Mutating a minibinder against dTDP-4-dehydrorhamnose 3,5-epimerase

The target is dTDP-4-dehydrorhamnose 3,5-epimerase from Alphaproteobacteria, an enzyme of rhamnose biosynthesis. The site spans strands and a loop near its N-terminus, the end of a helix, and neighbouring loops.

Target sequence: MIFEALEIDGAYKITPNKLGDSRGAFARVFCMEEFQQYNLEVRWVQMNTSINATKGTIRGLHYQRPPYAETKLVRCVRGKVFDVFVDLRKDSPSYGAVCTVELDSAALEMVYIPKGCAHGFQTLTDDVEMHYCHSAFYKPDHEAGVNIKDPKLAIKWPLPFSVLSDKDQNHPIFETTEPITL

Starting design, a helical minibinder of 71 residues: MEEKEFEDIFKLRSEVRKLLDEGKIDEAKKKMKDFAKEFKKKYGKEYDAEKQWKIFVEQYERAKQRLARKQ

Co-folded model of the target and the binder:
């Protein structure tokens, strides 16, 4: 796998090696030994999928508060997304940095997001499926978010907003979000 | 990886950032090298200080340039 460091400290874009033949392709999408060489999380306690029918769909920006902060490994398995995450970690070398990454399912592209980041995406195609590995269990009482229209983060969403929840429209702005202590 | 390992790495990288902000580049690089030895001693695991230093400096310079353009 190819690990490309991103602007947020400890975050990586990860591209599997596709091995193709007349039947199609085979790729390893997780390897504990390769992740350990980068000192990354290797224990996933939950895996989820999301299915997004409409191009321009927004989800996020989501995180869980301590003690249920979570590392995520996020892969686009169908379609293409504009993936976004923001560093909320107190005393982080990249605190308040915004990473934006295009994830193409054809290349099996994925992103490793360290705990203490808020994560979201906009779908760039119809029929997007996203796969998530989580280092912590879902805890609804610790669920939180950051506003996708935050003026300081100034995220340049590539498409008009087609579908998003009321909850995701109403997250607090970054300035009023308490930094995460890990 | 264990929670304590992540905490130690995060603390190191926060301290290295502070040294770079103060212009103490050689001290920051040495701190990362010394940490790799301590990490191996404490956990029996590798922290590749040369690779991690290159990654960190590149991320730091991009972040500094981004903040300078916003001001």
């Amino acid at each position: 796998m190819i690990f490309e460091a991103l602007e947020i400290d400890g975050a990586y874009k990860i591209t599997p090696n596709k091995l193709g033949d007349s039947r199609g392709a085979f790729a390893r999408v997780f390897c504990m030994e390769e992740f350990q060489q980068y000192n990354l999380e290797v224990r996933w306690v939950q895996m989820n999928t999301s299915i997004n029918a409409t191009k321009g769909t927004i989800r996020g920006l989501h995180y869980q508060r301590p003690p249920y902060a979570e590392t995520k490994l996020v892969r686009c398995v169908r379609g293409k997304v504009f993936d976004v995450f923001v560093d909320l970690r107190k005393d982080s070398p990249s605190y308040g940095a915004v990473c934006t990454v295009e994830l193409d399912s054809a290349a099996l592209e994925m992103v490793y997001i360290p705990k203490g980041c808020a994560h979201g995406f906009q779908t760039l195609t119809d029929d997007v499926e996203m796969h998530y590995c989580h280092s912590a269990f879902y805890k609804p009482d610790h669920e939180a978010g950051v506003n996708i229209k935050d003026p300081k983060l100034a995220i340049k969403w590539p498409l008009p907003f087609s579908v998003l929840s009321d909850k995701d429209q109403n997250h607090p702005i970054f300035e009023t979000t308490e930094p995460i202590t890990l | 990886m264990e929670e304590k390992e992540f905490e130690d790495i995060f603390k190191l990288r926060s301290e290295v950032r502070k040294l770079l902000d103060e212009g103490k580049i050689d001290e920051a690089k040495k701190k990362m090298k010394d940490f790799a030895k301590e990490f191996k001693k404490k956990y029996g695991k590798e922290y590749d200080a040369e690779k991690q230093w290159k990654i960190f400096v590149e991320q730091y310079e991009r972040a500094k340039q981004r903040l300078a353009r916003k001001q």

All structures and binding changes here are computed, not measured. Each round mutates the baseline, meaning the best binder so far.

Round 1. True or false: with Y47M, the binder is predicted to bind less well than the baseline.

Result: True, far less well. The binder's loop residue Tyr47 rests against target Asn39, and with methionine no reliable binding pose emerges. The rigid ring may help support the loop in this sequence.

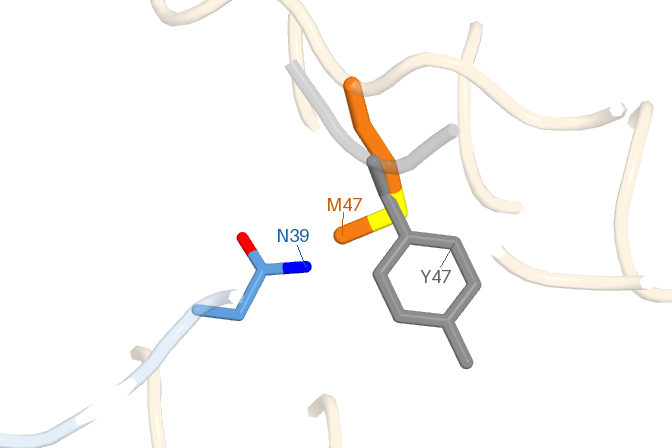
Y47M beside target Asn39, with the old side chain gray, the new one orange and the target blue. Here and below, any dashes link polar atoms that lie close in one sampled model; the description keeps to bonds found in a majority of the models.

Round 2. Should F6Y be avoided?

Result: No, it boosts predicted binding and joins the baseline. In the binder's first helix, Phe6 lies against target Leu40 and Glu41, whereas Tyr6 meets Lys115 and Leu182. Binder Met1 and Gln52 gain hydrogen bonds to target Glu41 and Tyr38, respectively, so the benefit may come from a broader settling of the interface.

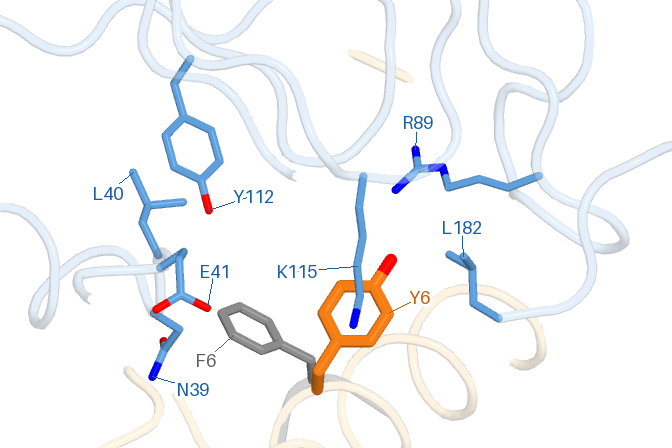
F6Y with target residues including Leu40, Glu41, Lys115 and Leu182.

Round 3. Is binding enhanced by E2W, I55M, Q59V and A63K together?

Result: No, predicted binding is greatly diminished, with no dependable pose. In the baseline, binder Glu2 forms a salt bridge with target Arg43, and binder Gln59 hydrogen-bonds to the backbone of target Leu6 and Ile8. Tryptophan lacks the charge and valine the amide, though no single mutation can be blamed.

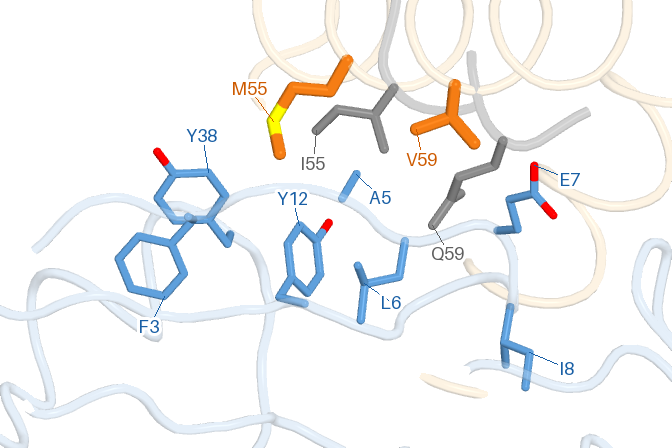
Q59V and I55M near target Leu6, Ile8, Tyr12 and Tyr38.

Round 4. How do E7Q, Y47M, K51L and A63I alter recognition of the target?

Result: Predicted recognition improves, and all four are carried forward. In the binder's third helix, Ala63 touches only target Glu7, while the larger Ile63 also reaches Asp9, Pro93 and Ser94. Binder Gln7 gains a hydrogen bond to the backbone of target Leu182, and binder Met47 and Leu51 keep the contacts with target Asn39 and Tyr38. Credit belongs to the set, and the earlier harm from Y47M evidently depends on context.

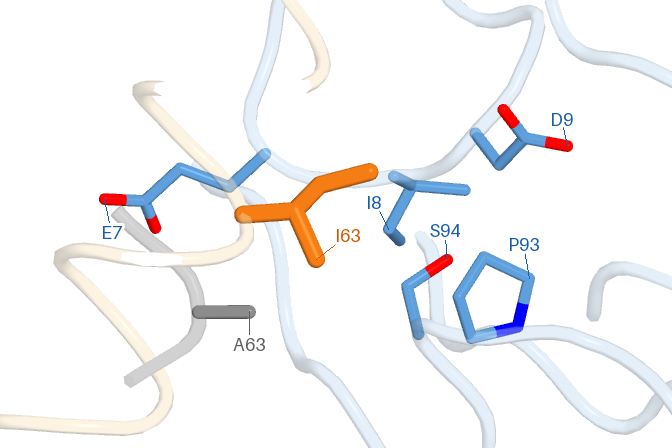
A63I with target Glu7, Asp9, Pro93 and Ser94.

Round 5. Do M1E, Q7E, Q52A and I63V confer improved recognition?

Result: No, modelled recognition worsens sharply, and the binder's placement becomes uncertain. Alanine cannot make binder Gln52's hydrogen bond to the backbone of target Tyr38, and valine offers less surface than Ile63. M1E also puts an acid near target Glu41, which may repel it.

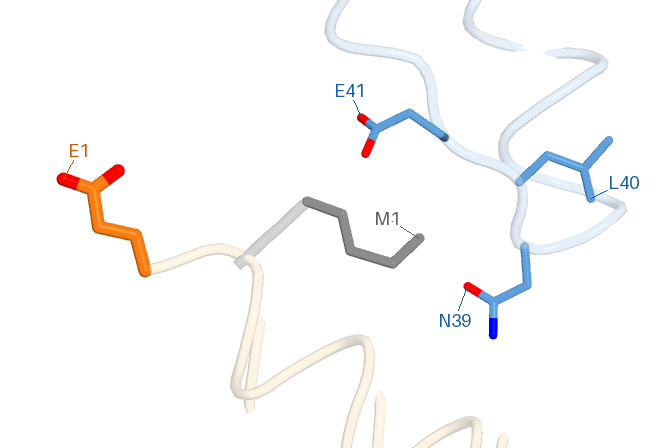
M1E laid onto the earlier design's pose, near target Asn39, Leu40 and Glu41.

Round 6. Classify the effect of I55A on binding as increased, decreased or unchanged.

Result: Greatly decreased in the prediction, with no convincing pose. Ile55, in the binder's third helix, nestles against target Phe3, Tyr12 and Tyr38. Alanine is probably too small to cover this aromatic patch.

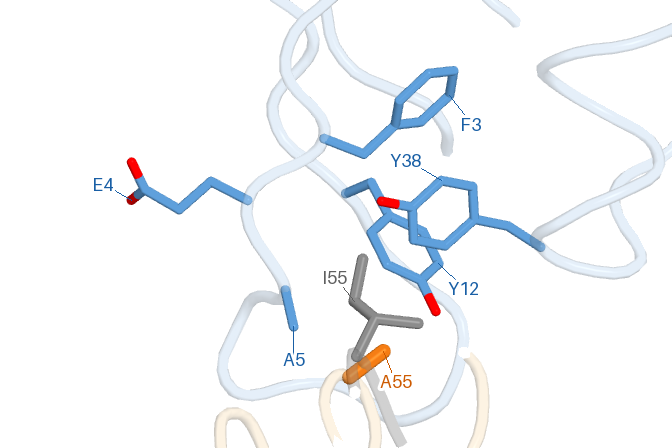
I55A facing target Phe3, Tyr12 and Tyr38.

Round 7. True or false: with E58M, the binder no longer binds as well as the baseline.

Result: True, it is predicted to bind much less well. Binder Glu58 leans on target Ala5, while Met58 finds no steady partner. Binder Asp48 also loses its hydrogen bonds to target Gln37, a distant effect that the local contacts do not explain.

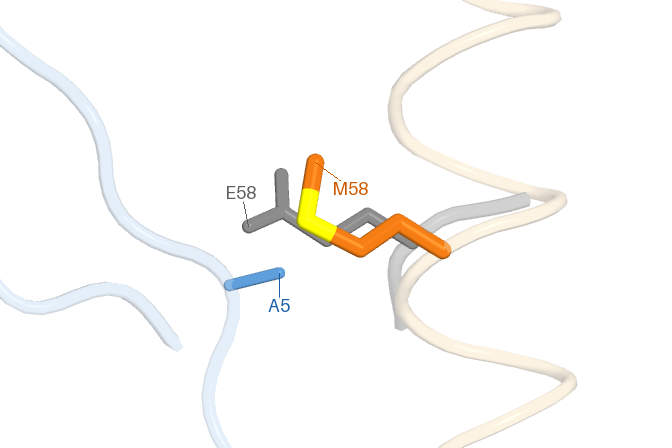
E58M beside target Ala5.

Round 8. Should the pair F39W and R62Y be avoided?

Result: Yes, predicted binding drops steeply, leaving no trustworthy pose. Phe39, in the binder's second helix, only grazes target Asn39. Binder Arg62 lies along target Ala5 and Leu6 and hydrogen-bonds to the Ala5 backbone. A stiff tyrosine may be unable to do likewise, though the bulkier tryptophan could also matter.

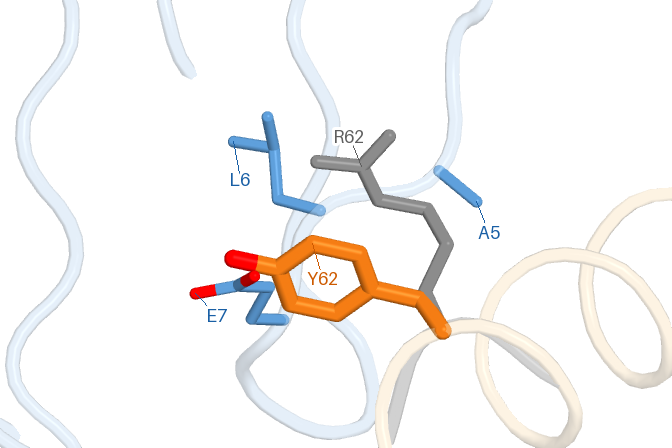
R62Y laid onto the earlier design's pose, near target Ala5, Leu6 and Glu7.

Round 9. Is binding enhanced in the variant with E3V, R13P, Q59F and R66K?

Result: No, computed binding is severely diminished, and no clear pose remains. The mutations remove the charges that pair binder Glu3 with target Lys115 and binder Arg13 with target Asp9. Phenylalanine cannot supply binder Gln59's hydrogen bonds to the target backbone, and proline may disrupt the first helix.

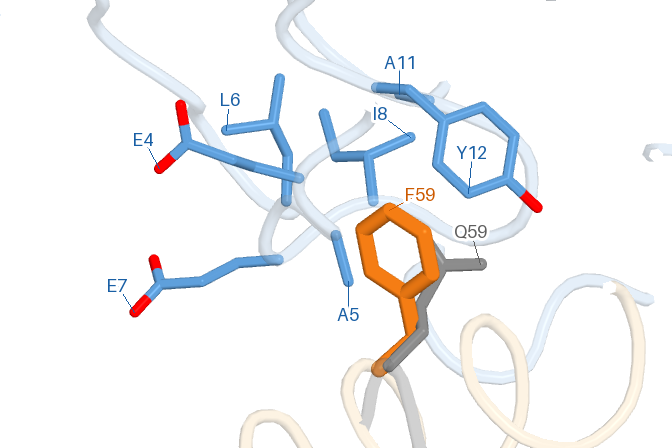
Q59F laid onto the earlier design's pose, near target Leu6, Ile8, Ala11 and Tyr12.

Round 10. How do E3I, F35Y, D48W and R62M change the way the binder recognises the target?

Result: Predicted recognition worsens greatly, without a settled pose. Binder Phe35 hardly reaches the target, but Glu3, Asp48 and Arg62 make polar links to target Lys115, Gln37 and Ala5, respectively. Hydrophobic replacements plausibly remove or disturb these links.

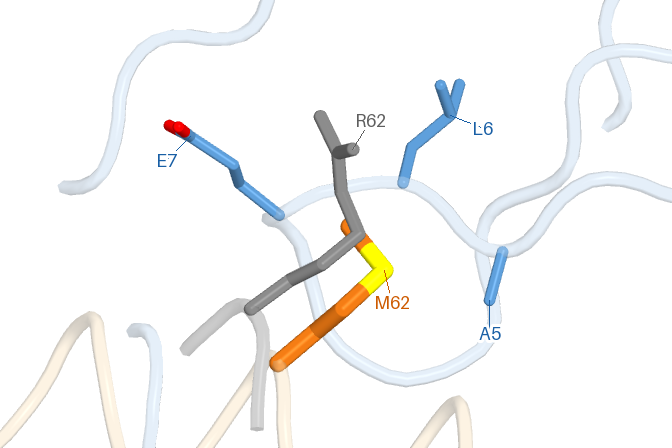
R62M with target Ala5, Leu6 and Glu7.

Round 11. Do Q52R and R62K confer improved recognition?

Result: Yes, predicted recognition improves, and both enter the baseline. Binder Gln52 engages only target Tyr38, whereas the longer Arg52 stretches along Gln37, Tyr38 and Asn39, hydrogen-bonding to Asn39. Binder Lys62 keeps the hydrogen bond to the backbone of target Ala5 but lets go of Leu6. Arginine's wider reach may explain the gain, although neither mutation is tested alone.

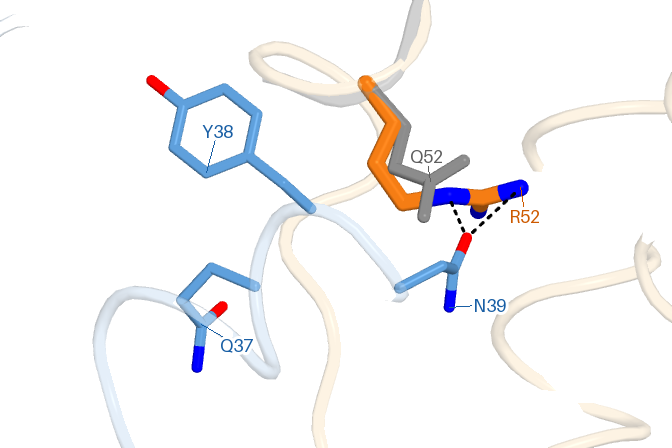
Q52R with target Gln37, Tyr38 and Asn39.

Round 12. Classify the combined effect of R17A, E22K, D48N and E58Q on binding as increased, decreased or unchanged.

Result: Decreased, by a large predicted margin. Binder Ala17 still touches target Pro93 but lacks arginine's salt bridge to Asp9. Binder Asn48 and Gln58 lose their predecessors' contacts with target Gln37 and Ala5, while position 22 has no steady contact either way. Several losses may add up.

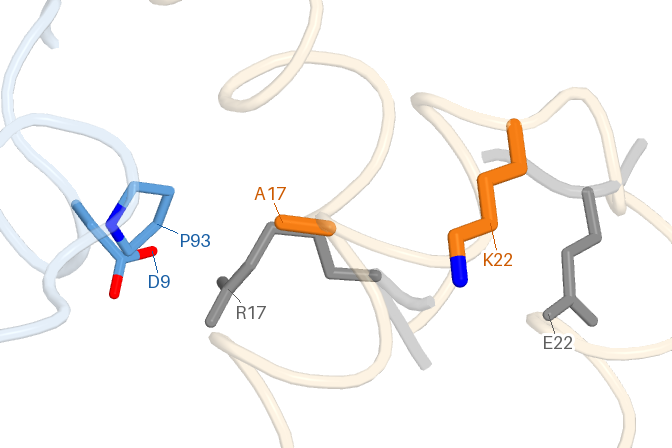
R17A and E22K, shown with target Asp9 and Pro93.

Round 13. True or false: with L51Y and R66E, binding falls below the baseline's.

Result: True, far below in the prediction, with no reliable pose. Binder Leu51 sits against target Tyr38, where a tyrosine may be too bulky. Binder Arg66 lies against target Glu7 and Ala97, so reversing its charge could repel Glu7.

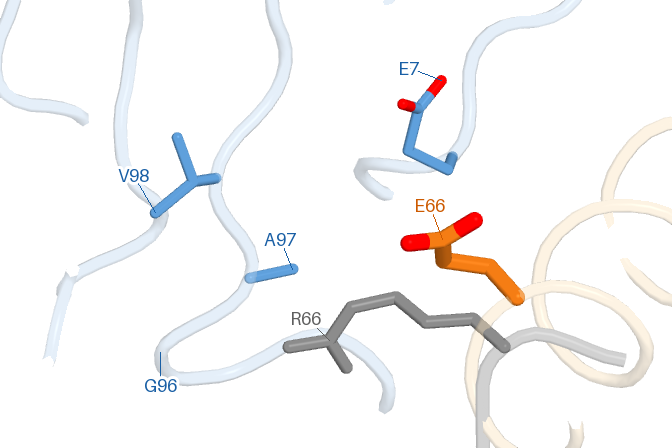
R66E near target Glu7 and Ala97.

Round 14. Should Y6F be avoided?

Result: Not necessarily; it is predicted to be about neutral, and the baseline keeps Tyr6. Binder Phe6 meets target Lys115 and Leu182 just as tyrosine does. Despite the gain in round 2, the ring alone seems sufficient in this background.

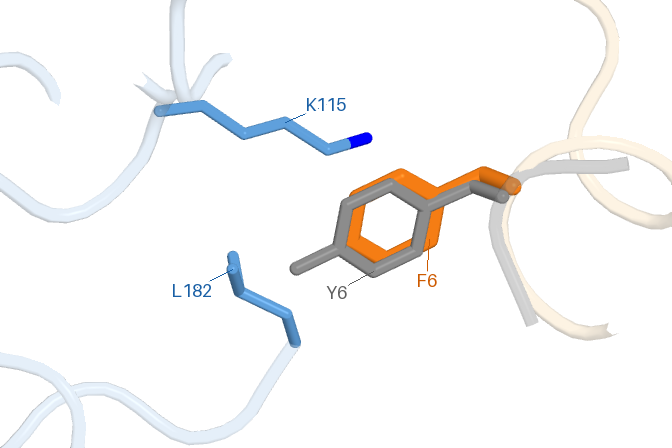
Y6F with target Lys115 and Leu182.

Round 15. Is binding enhanced by E46W, R52Q, E58Q and Q59Y?

Result: No, modelled binding is much diminished. Binder Tyr59 lies against target Glu7, Ile8 and Asp9 but makes none of glutamine's hydrogen bonds, and binder Arg17 loses its salt bridge to target Asp9. New hydrogen bonds, including binder Trp46 to target Asn39 and binder Gln58 to target Ala5, apparently fail to compensate.

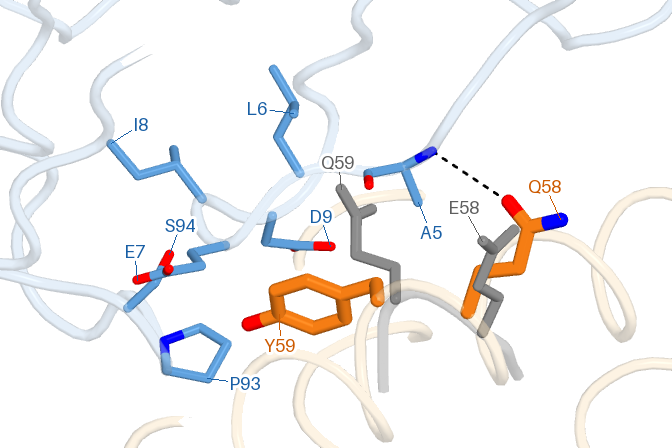
Q59Y and E58Q near target Ala5, Glu7, Ile8 and Asp9.

Round 16. How does R13L alter recognition of the target?

Result: Predicted recognition worsens drastically, and the binder cannot be placed with confidence. Arg13, in the binder's first helix, forms a salt bridge with target Asp9. Uncharged leucine cannot, which suggests that this pairing is an anchor.

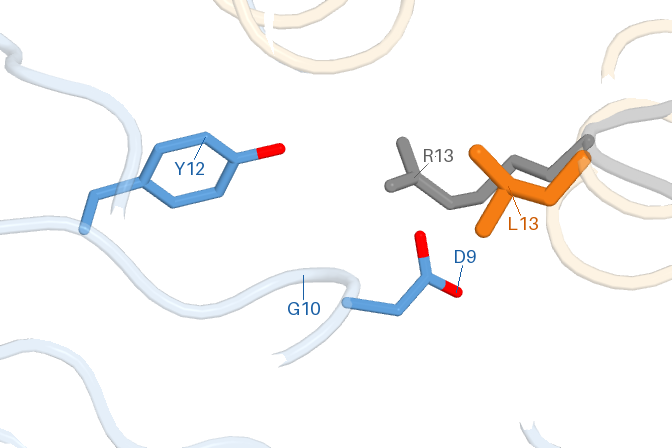
R13L laid onto the earlier design's pose, near target Asp9, Gly10 and Tyr12.

Round 17. Does K62W confer improved recognition?

Result: No, computed recognition is far worse, with no dependable pose. Binder Lys62 hydrogen-bonds to the backbone of target Ala5, as arginine does before it. A bulky indole probably cannot match the fit of these flexible, positive side chains.

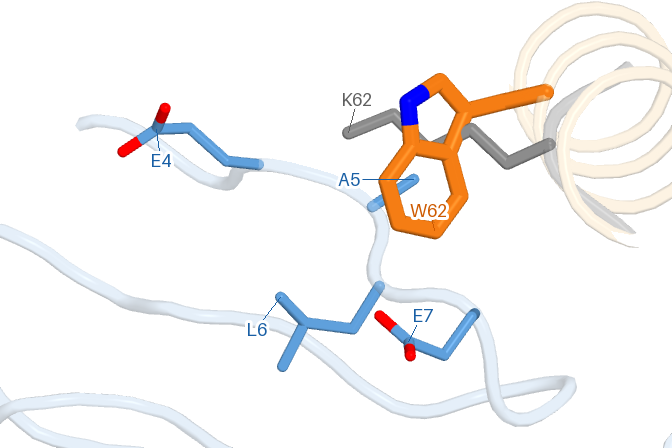
K62W near target Glu4, Ala5, Leu6 and Glu7.

The best design is the one from round 11, carrying F6Y, E7Q, Y47M, K51L, Q52R, R62K and A63I. It is predicted to bind far better than the start, with a confidently modelled interface.

Final sequence: MEEKEYQDIFKLRSEVRKLLDEGKIDEAKKKMKDFAKEFKKKYGKEMDAELRWKIFVEQYEKIKQRLARKQ

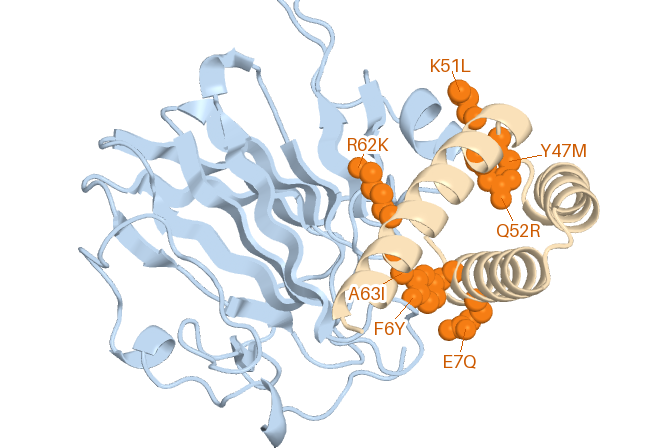
The final complex, with the target pale blue, the binder pale orange and side chains that differ from the start as orange spheres.

The predictions favor an interface carried largely by the binder's third helix. Position 55 wants a sizeable hydrophobic side chain against target Phe3, Tyr12 and Tyr38. Position 62 suits lysine or arginine at the backbone of target Ala5, with Glu58 retained nearby. Combined mutations give less direct support to binder Gln59 for hydrogen bonds to the target backbone at Leu6, Ile8, Gly10 and Ala11, to binder Ile63 near target Pro93, and to binder Leu51 and Arg52 around target Tyr38.

In the first helix, the predictions favor positive charge facing target Asp9, from Arg13 and probably Arg17, and either tyrosine or phenylalanine at position 6. The loop contact between binder Asp48 and target Gln37 also appears worth keeping. They disfavor shrinking position 55, removing the charge at 13, placing methionine at 58 or aromatic rings at 59 or 62, and possibly putting acids beside target Glu7 or Glu41.